# Reading an antibody interface with human methylmalonyl-CoA epimerase

The target is human mitochondrial methylmalonyl-CoA epimerase: QVTGSVWNLGRLNHVAIAVPDLEKAAAFYKNILGAQVSEAVPLPEHGVSVVFVNLGNTKMELLHPLGRDSPIAGFLQKNKAGGMHHICIEVDNINAAVMDLKKKKIRSLSEEVKIGAHGKPVIFLHPKDCGGVLVELEQA

The starting binder is an antibody Fv: VH: EVQLVQSGAEVKKPGASVKVSCKASGYDITTYLMHWVRQAPGQGLEWIGGIYLMIDYTIYRRKFQGRVTMTADTSTSTVYMELSSLRSEDTAVYYCARLSKPGEAYWGQGTLVTVSS VL: DVQVTQSPSSLSASVGDRVTITCRSSQSLTSYDGKTYLSWYLHKPGKAPQLLIYEASNRASGVPDRFSGSGSGTDFTLTISSLQPEDFATYYCMQLYGLRNTFGQGTKVEIK

The site includes the target stretch from Q36 to E45, nearby strand residues F52, N54 and K59, and loops around L66 and H118. Initially, VH covers S38, F52 and H118 with CDR-H2, while VL mainly meets P44 and the L66 loop.

Binder residues carry VH or VL, and all others belong to the target. Numbering is sequential along each chain and follows no antibody scheme. Each variant is compared with the template, the best design so far. All structures and binding changes here are computational predictions, not experimental observations.

## VL Y97V and VL L99I

Q: VL Y97 rests against P44 and E45, sharing a backbone hydrogen bond with the latter, and VL L99 touches A117. What happens with valine and isoleucine in their places?

A: Predicted affinity falls sharply, and the binder has no reliable placement. Losing the ring or crowding CDR-L3 with beta-branched residues could be responsible, but the two mutations cannot be separated.

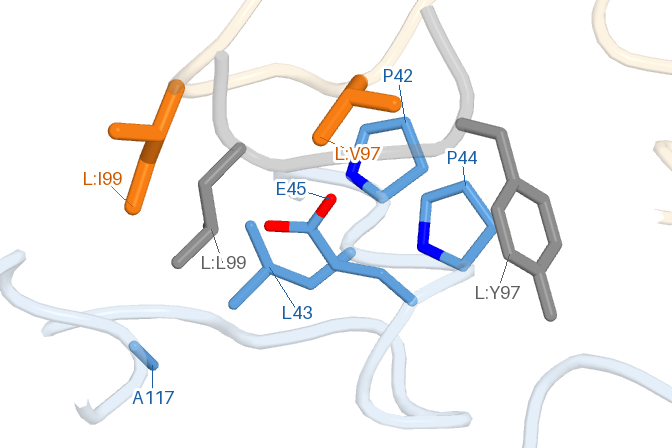
VL Y97V and VL L99I near target P44, E45 and A117, with the old binder laid onto the new pose, old side chains gray, new ones orange and target residues blue. Throughout, dashed lines are the polar contacts of just the one model drawn; the text follows the consensus of the predictions, so the two can differ.

## VL Y32I

Q: VL Y32 lies against G47, D69, S70 and P71. Can isoleucine do the same job?

A: This variant is a far poorer predicted binder, with no dependable pose. In this template's arrangement, the broad ring probably supplies contact that a shorter side chain cannot.

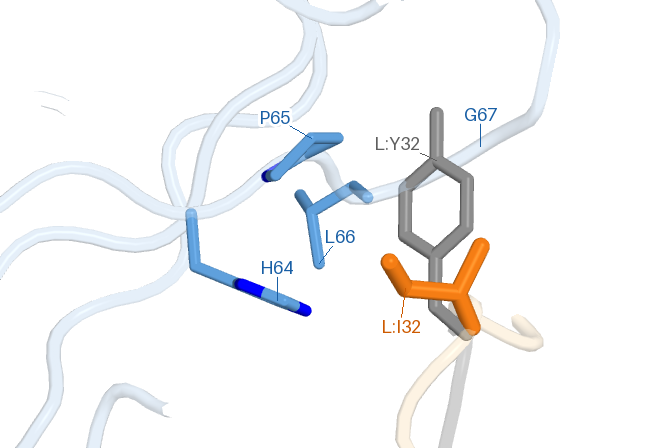
VL Y32I near target H64 to G67, with the old binder overlaid on the new pose.

## VL Y32K

Q: What if the same tyrosine, beside target D69, becomes a positively charged lysine?

A: The variant comes out far behind in the prediction, and its placement is uncertain. Any attraction to D69 apparently fails to replace the ring's packing.

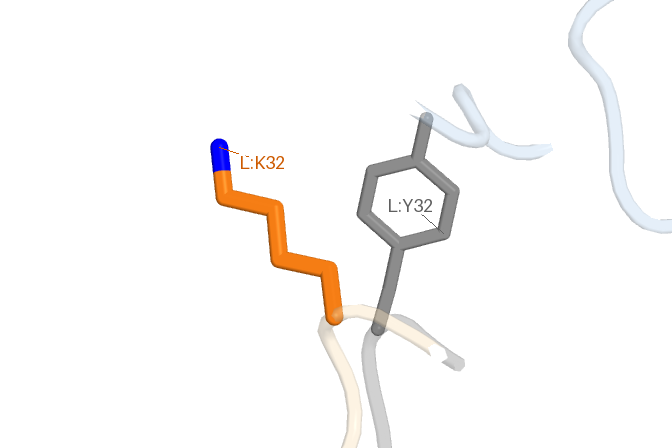
VL Y32K, with the old binder overlaid on the new pose and no target residue close enough to draw.

## VH I55D

Q: VH I55 sits against F52 and K59. Does aspartate suit a position next to that lysine?

A: The modelled interface deteriorates severely, leaving no trustworthy pose. Burying a charge against target F52 likely costs more than K59 can repay.

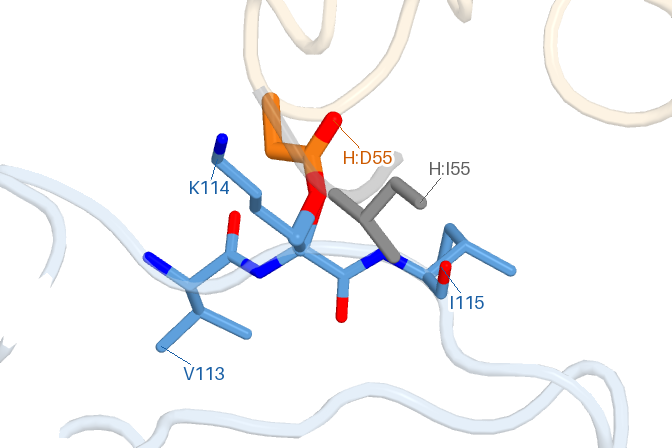
VH I55D near target V113, K114 and I115, with the old binder overlaid on the new pose.

## VH Y52Q, VH M54N and VH Y57N

Q: VH Y52 contacts S38, V41 and F52, VH M54 lies along Q36 to S38, and VH Y57 meets H118. How do three amide side chains fare here?

A: They are far inferior by the score, and no convincing complex forms. CDR-H2 probably needs nonpolar bulk, though no single mutation can be blamed.

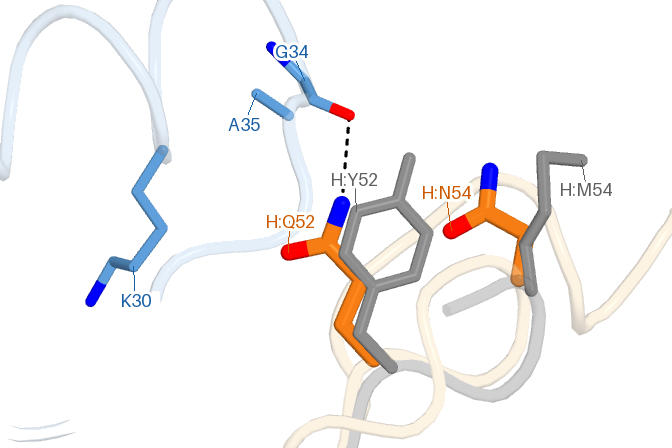
VH Y52Q and VH M54N near target K30, G34 and A35, with the old binder overlaid on the new pose.

## VH Y52F and VL Y37F

Q: VH Y52 hydrogen-bonds to S38 besides covering V41 and F52, and VL Y37 touches P44. What follows from removing both hydroxyls?

A: Predicted affinity rises greatly, and this variant becomes the template. The binder shifts: VH F52 keeps its packing partners, VL F37 now meets P42 and L66, and VH D28 hydrogen-bonds to Q36. Hydrogen bonds to S38, N54, H118 and P44 disappear. Plain rings may settle more easily against these largely nonpolar patches, but neither mutation is tested alone.

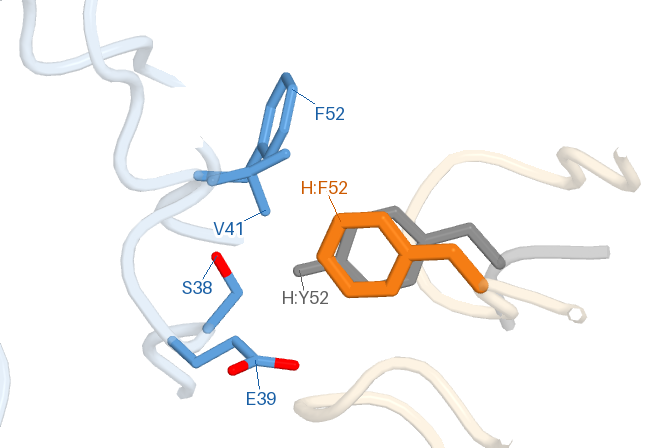
VH Y52F with target S38, E39, V41 and F52.

## VH D28N, VH Y57R and VL G98S

Q: VH D28 hydrogen-bonds to Q36, VH Y57 leans on H118, and VL G98 grazes P42 and P44. What do asparagine, arginine and serine bring?

A: The result is a much poorer predicted binder. VH R57 bonds to the backbone of A117 and H118, but VH N28 hardly reaches Q36, VL S98 only brushes E45, and CDR-L1 loses hydrogen bonds to H64 and L66. Replacing the glycine might disturb how VL sits.

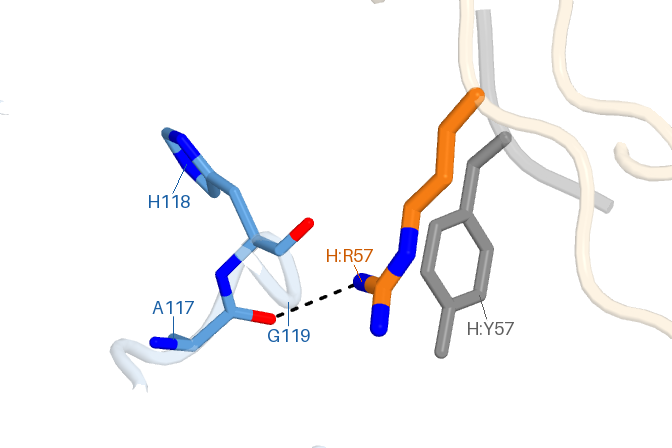
VH Y57R with target A117, H118 and G119.

## VH I55W and VL Y97F

Q: VH I55 contacts F52 and K59, while VL Y97 contacts P44 and L66. What if the first grows to tryptophan and the second sheds its hydroxyl?

A: The pair comes out behind in the prediction. VH W55 reaches A117 and hydrogen-bonds to H118, but VH F52 parts from target F52, and VL F97 loses L66. The bulky indole may gain its contacts at a neighbour's expense.

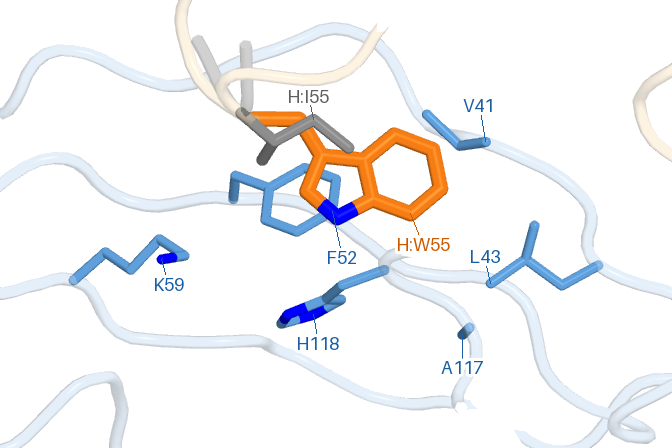
VH I55W with target F52, K59, A117 and H118.

## VL Y32E, VL D33L and VL L99F

Q: VL Y32 lies along L66 to R68, VL D33 hydrogen-bonds to H64, and VL L99 touches V41 and L43. How do glutamate, leucine and phenylalanine compare?

A: The variant is probably inferior by the score, so the template stays. VL E32 makes hydrogen bonds to R68 and D69, but brings its negative charge close to that of D69. VL L33 gives up H64, while VL F99 keeps the same partners. Repulsion and the lost bond may outweigh the gains.

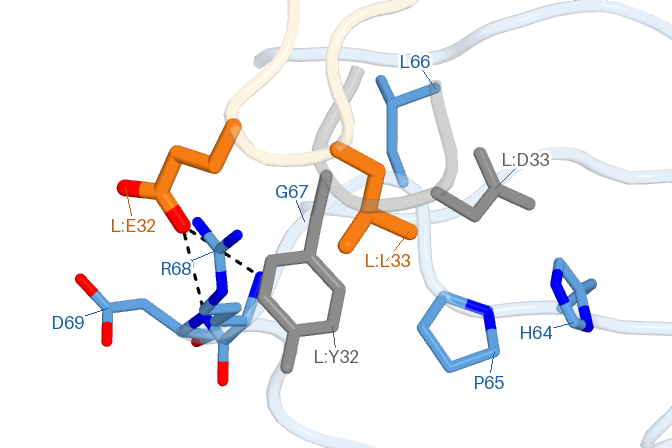
VL Y32E and VL D33L with target H64 to D69.

## VH D28N, VH P102R and VL Y32I

Q: VH D28 bonds to Q36, VH P102 has no stable contact, and VL Y32 pairs backbones with L66 while touching G67 and R68. What happens with asparagine, arginine and isoleucine?

A: The modelled interface improves, and all three mutations enter the template. VH R102 forms a salt bridge with E23, and neighbouring VH K101 gains one with E39, plausibly outweighing the hydrogen bonds lost at Q36. VL I32 keeps the backbone bond and adds packing against L66. That mutation fares badly in the starting design, so the shifted pose or its companion mutations may make the ring dispensable.

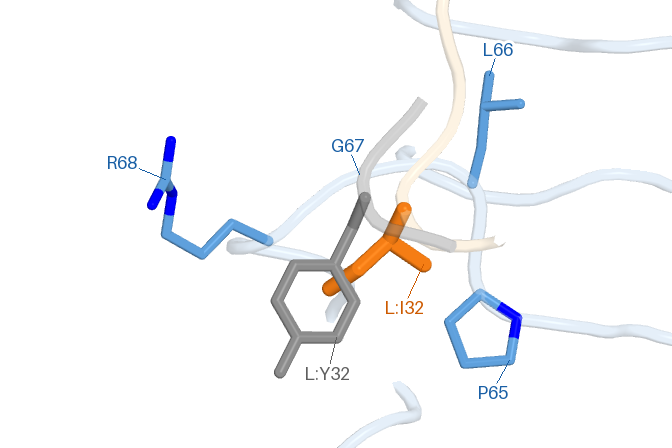
VL Y32I with target P65, L66, G67 and R68.

## VL D33F

Q: VL D33 hydrogen-bonds to H64. Can a phenylalanine ring partner that histidine instead?

A: Predicted affinity falls steeply, and the binder finds no settled position. Phenylalanine cannot make the hydrogen bond and is probably too bulky here.

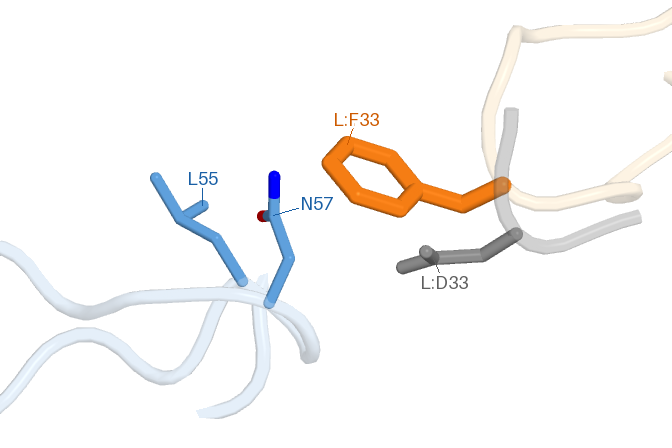
VL D33F near target L55 and N57, with the old binder overlaid on the new pose.

## VH F52H, VH I55W and VH K101Y

Q: VH F52 covers S38, V41 and F52, VH I55 touches F52, K59 and H118, and VH K101 pairs with E39. What do histidine, tryptophan and tyrosine do?

A: They make a poorer predicted binder. VH H52 only skims its patch, and VH Y101 touches E39 without a salt bridge. VH W55 spreads onto V41, L43 and A117, apparently without making up for those losses.

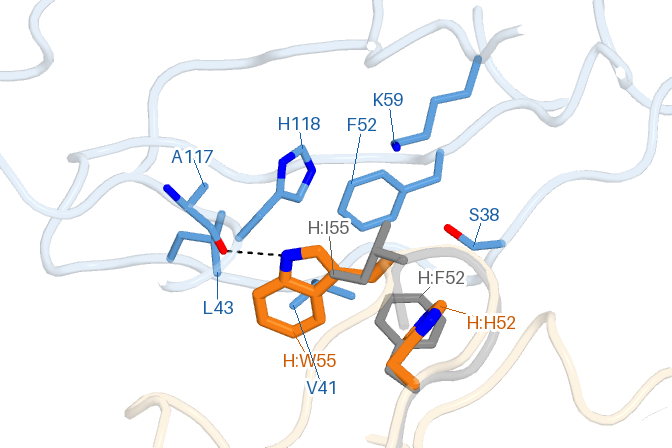
VH F52H and VH I55W with target S38, V41, F52, A117 and H118.

## VH K101A, VL S31I and VL D33Q

Q: VH K101 engages E39 and P42, VL S31 touches L66, and VL D33 bonds to H64. Where do alanine, isoleucine and glutamine leave the design?

A: It comes out far behind in the prediction. VL Q33 still bonds to H64 and VL I31 still touches L66, but VH A101 has no lasting contact and VL I32 loses its hold on L66. The missing salt bridge and the disturbed loop may both contribute.

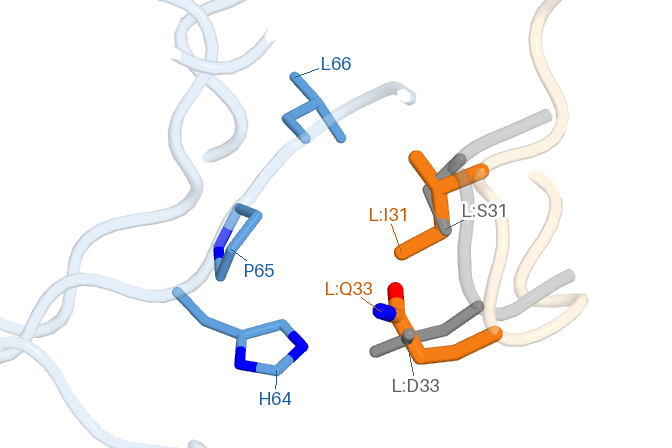
VL S31I and VL D33Q with target H64, P65 and L66.

## VH M54L and VH Y57R

Q: VH M54 spans Q36, S38, F52 and N54, and VH Y57 rests on H118. What is the effect of leucine and arginine?

A: Predicted affinity is essentially unchanged, and the template stays. VH R57 bonds to the A117 backbone, while VH L54 contacts F52, N54 and K59. CDR-H1 loses its backbone hydrogen bonds to E39, so gains and losses may cancel.

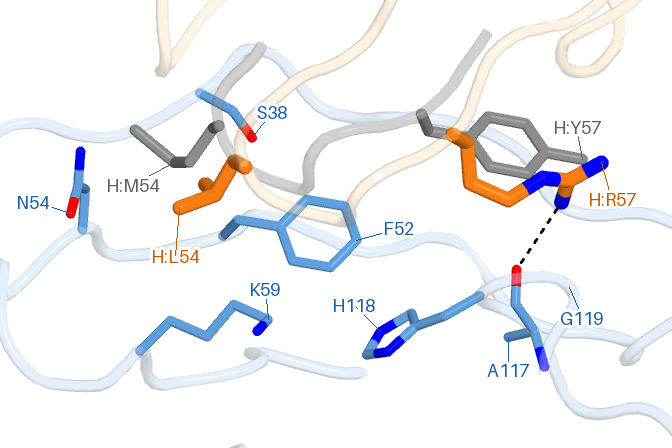
VH M54L and VH Y57R with target F52, N54, K59, A117 and H118.

## VH M54L and VH R102P

Q: VH M54 reaches from Q36 to N54 across the target surface, and VH R102 pairs with E23. What if leucine at the first accompanies proline at the second?

A: The modelled interface deteriorates. VH L54 keeps F52 and N54, but the salt bridges to E23 and E39 both vanish. This suggests that VH R102 also helps position VH K101.

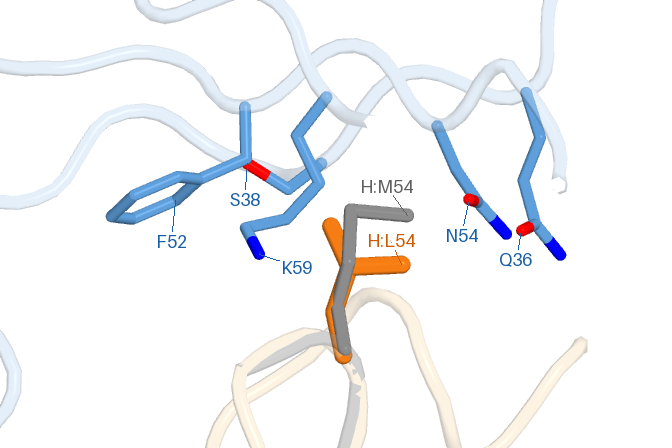
VH M54L with target Q36, S38, F52, N54 and K59.

## VH M54I, VH R102P and VL S31N

Q: Suppose VH M54, beside target F52, becomes isoleucine, VH R102 at E23 becomes proline, and VL S31 on L66 becomes asparagine. What results?

A: This variant is far inferior by the score. The pose moves, the same salt bridges disappear, and VL N31 scarcely meets L66. VH I54 remains well packed. The contacts do not settle which mutation makes the drop so large.

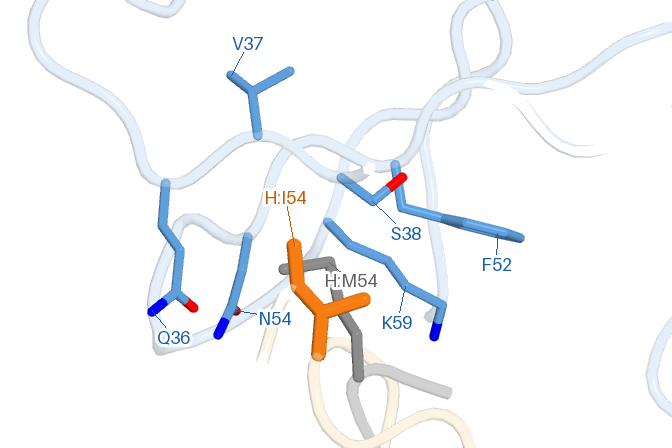
VH M54I with target Q36, V37, S38, F52 and N54.

## VH Y57R

Q: VH Y57 lies against H118. What does arginine do there on its own?

A: It gives a better predicted binder, which becomes the template. VH R57 keeps H118, adds G119 and hydrogen-bonds to the A117 backbone. Its long side chain likely suits this loop by packing along it while donating a bond to a carbonyl. The earlier variants containing it were probably held back by their other mutations or their template.

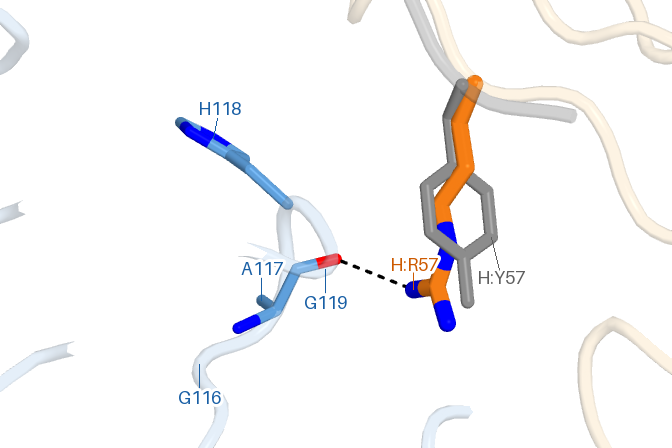
VH Y57R with target G116 to G119.

## What the target wants from a binder

The best design carries VH D28N, VH Y52F, VH Y57R, VH P102R, VL Y32I and VL Y37F, and comes out far ahead of the start in the prediction: VH: EVQLVQSGAEVKKPGASVKVSCKASGYNITTYLMHWVRQAPGQGLEWIGGIFLMIDRTIYRRKFQGRVTMTADTSTSTVYMELSSLRSEDTAVYYCARLSKRGEAYWGQGTLVTVSS VL: DVQVTQSPSSLSASVGDRVTITCRSSQSLTSIDGKTFLSWYLHKPGKAPQLLIYEASNRASGVPDRFSGSGSGTDFTLTISSLQPEDFATYYCMQLYGLRNTFGQGTKVEIK

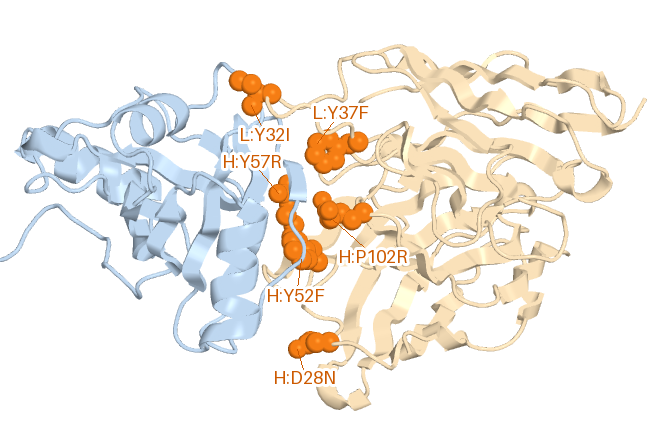
The whole final complex, with the target pale blue, the binder pale orange and side chains that differ from the start as orange spheres.

The predictions favor a nonpolar centre. VH F52, VH M54, VH I55 and VL L99 cover the patch around target V41 and F52, while VL I32 and the rings of VL F37 and VL Y97 gather around L66.

Around that centre, they favor specific polar partners: positive VH K101 for E39, positive VH R102 and VL K35 for E23, arginine at VH 57 for the A117 backbone, and a small hydrogen-bonding residue, VL D33, for H64. Backbone hydrogen bonds from CDR-H1 to E39 and from VL I32 to L66 complete the modelled interface.

They disfavor aspartate at VH 55 and phenylalanine at VL 33. With less certainty, because the mutations come in groups, they also disfavor glutamine or histidine at VH 52, tryptophan at VH 55, and removing either positive charge at VH 101 or VH 102.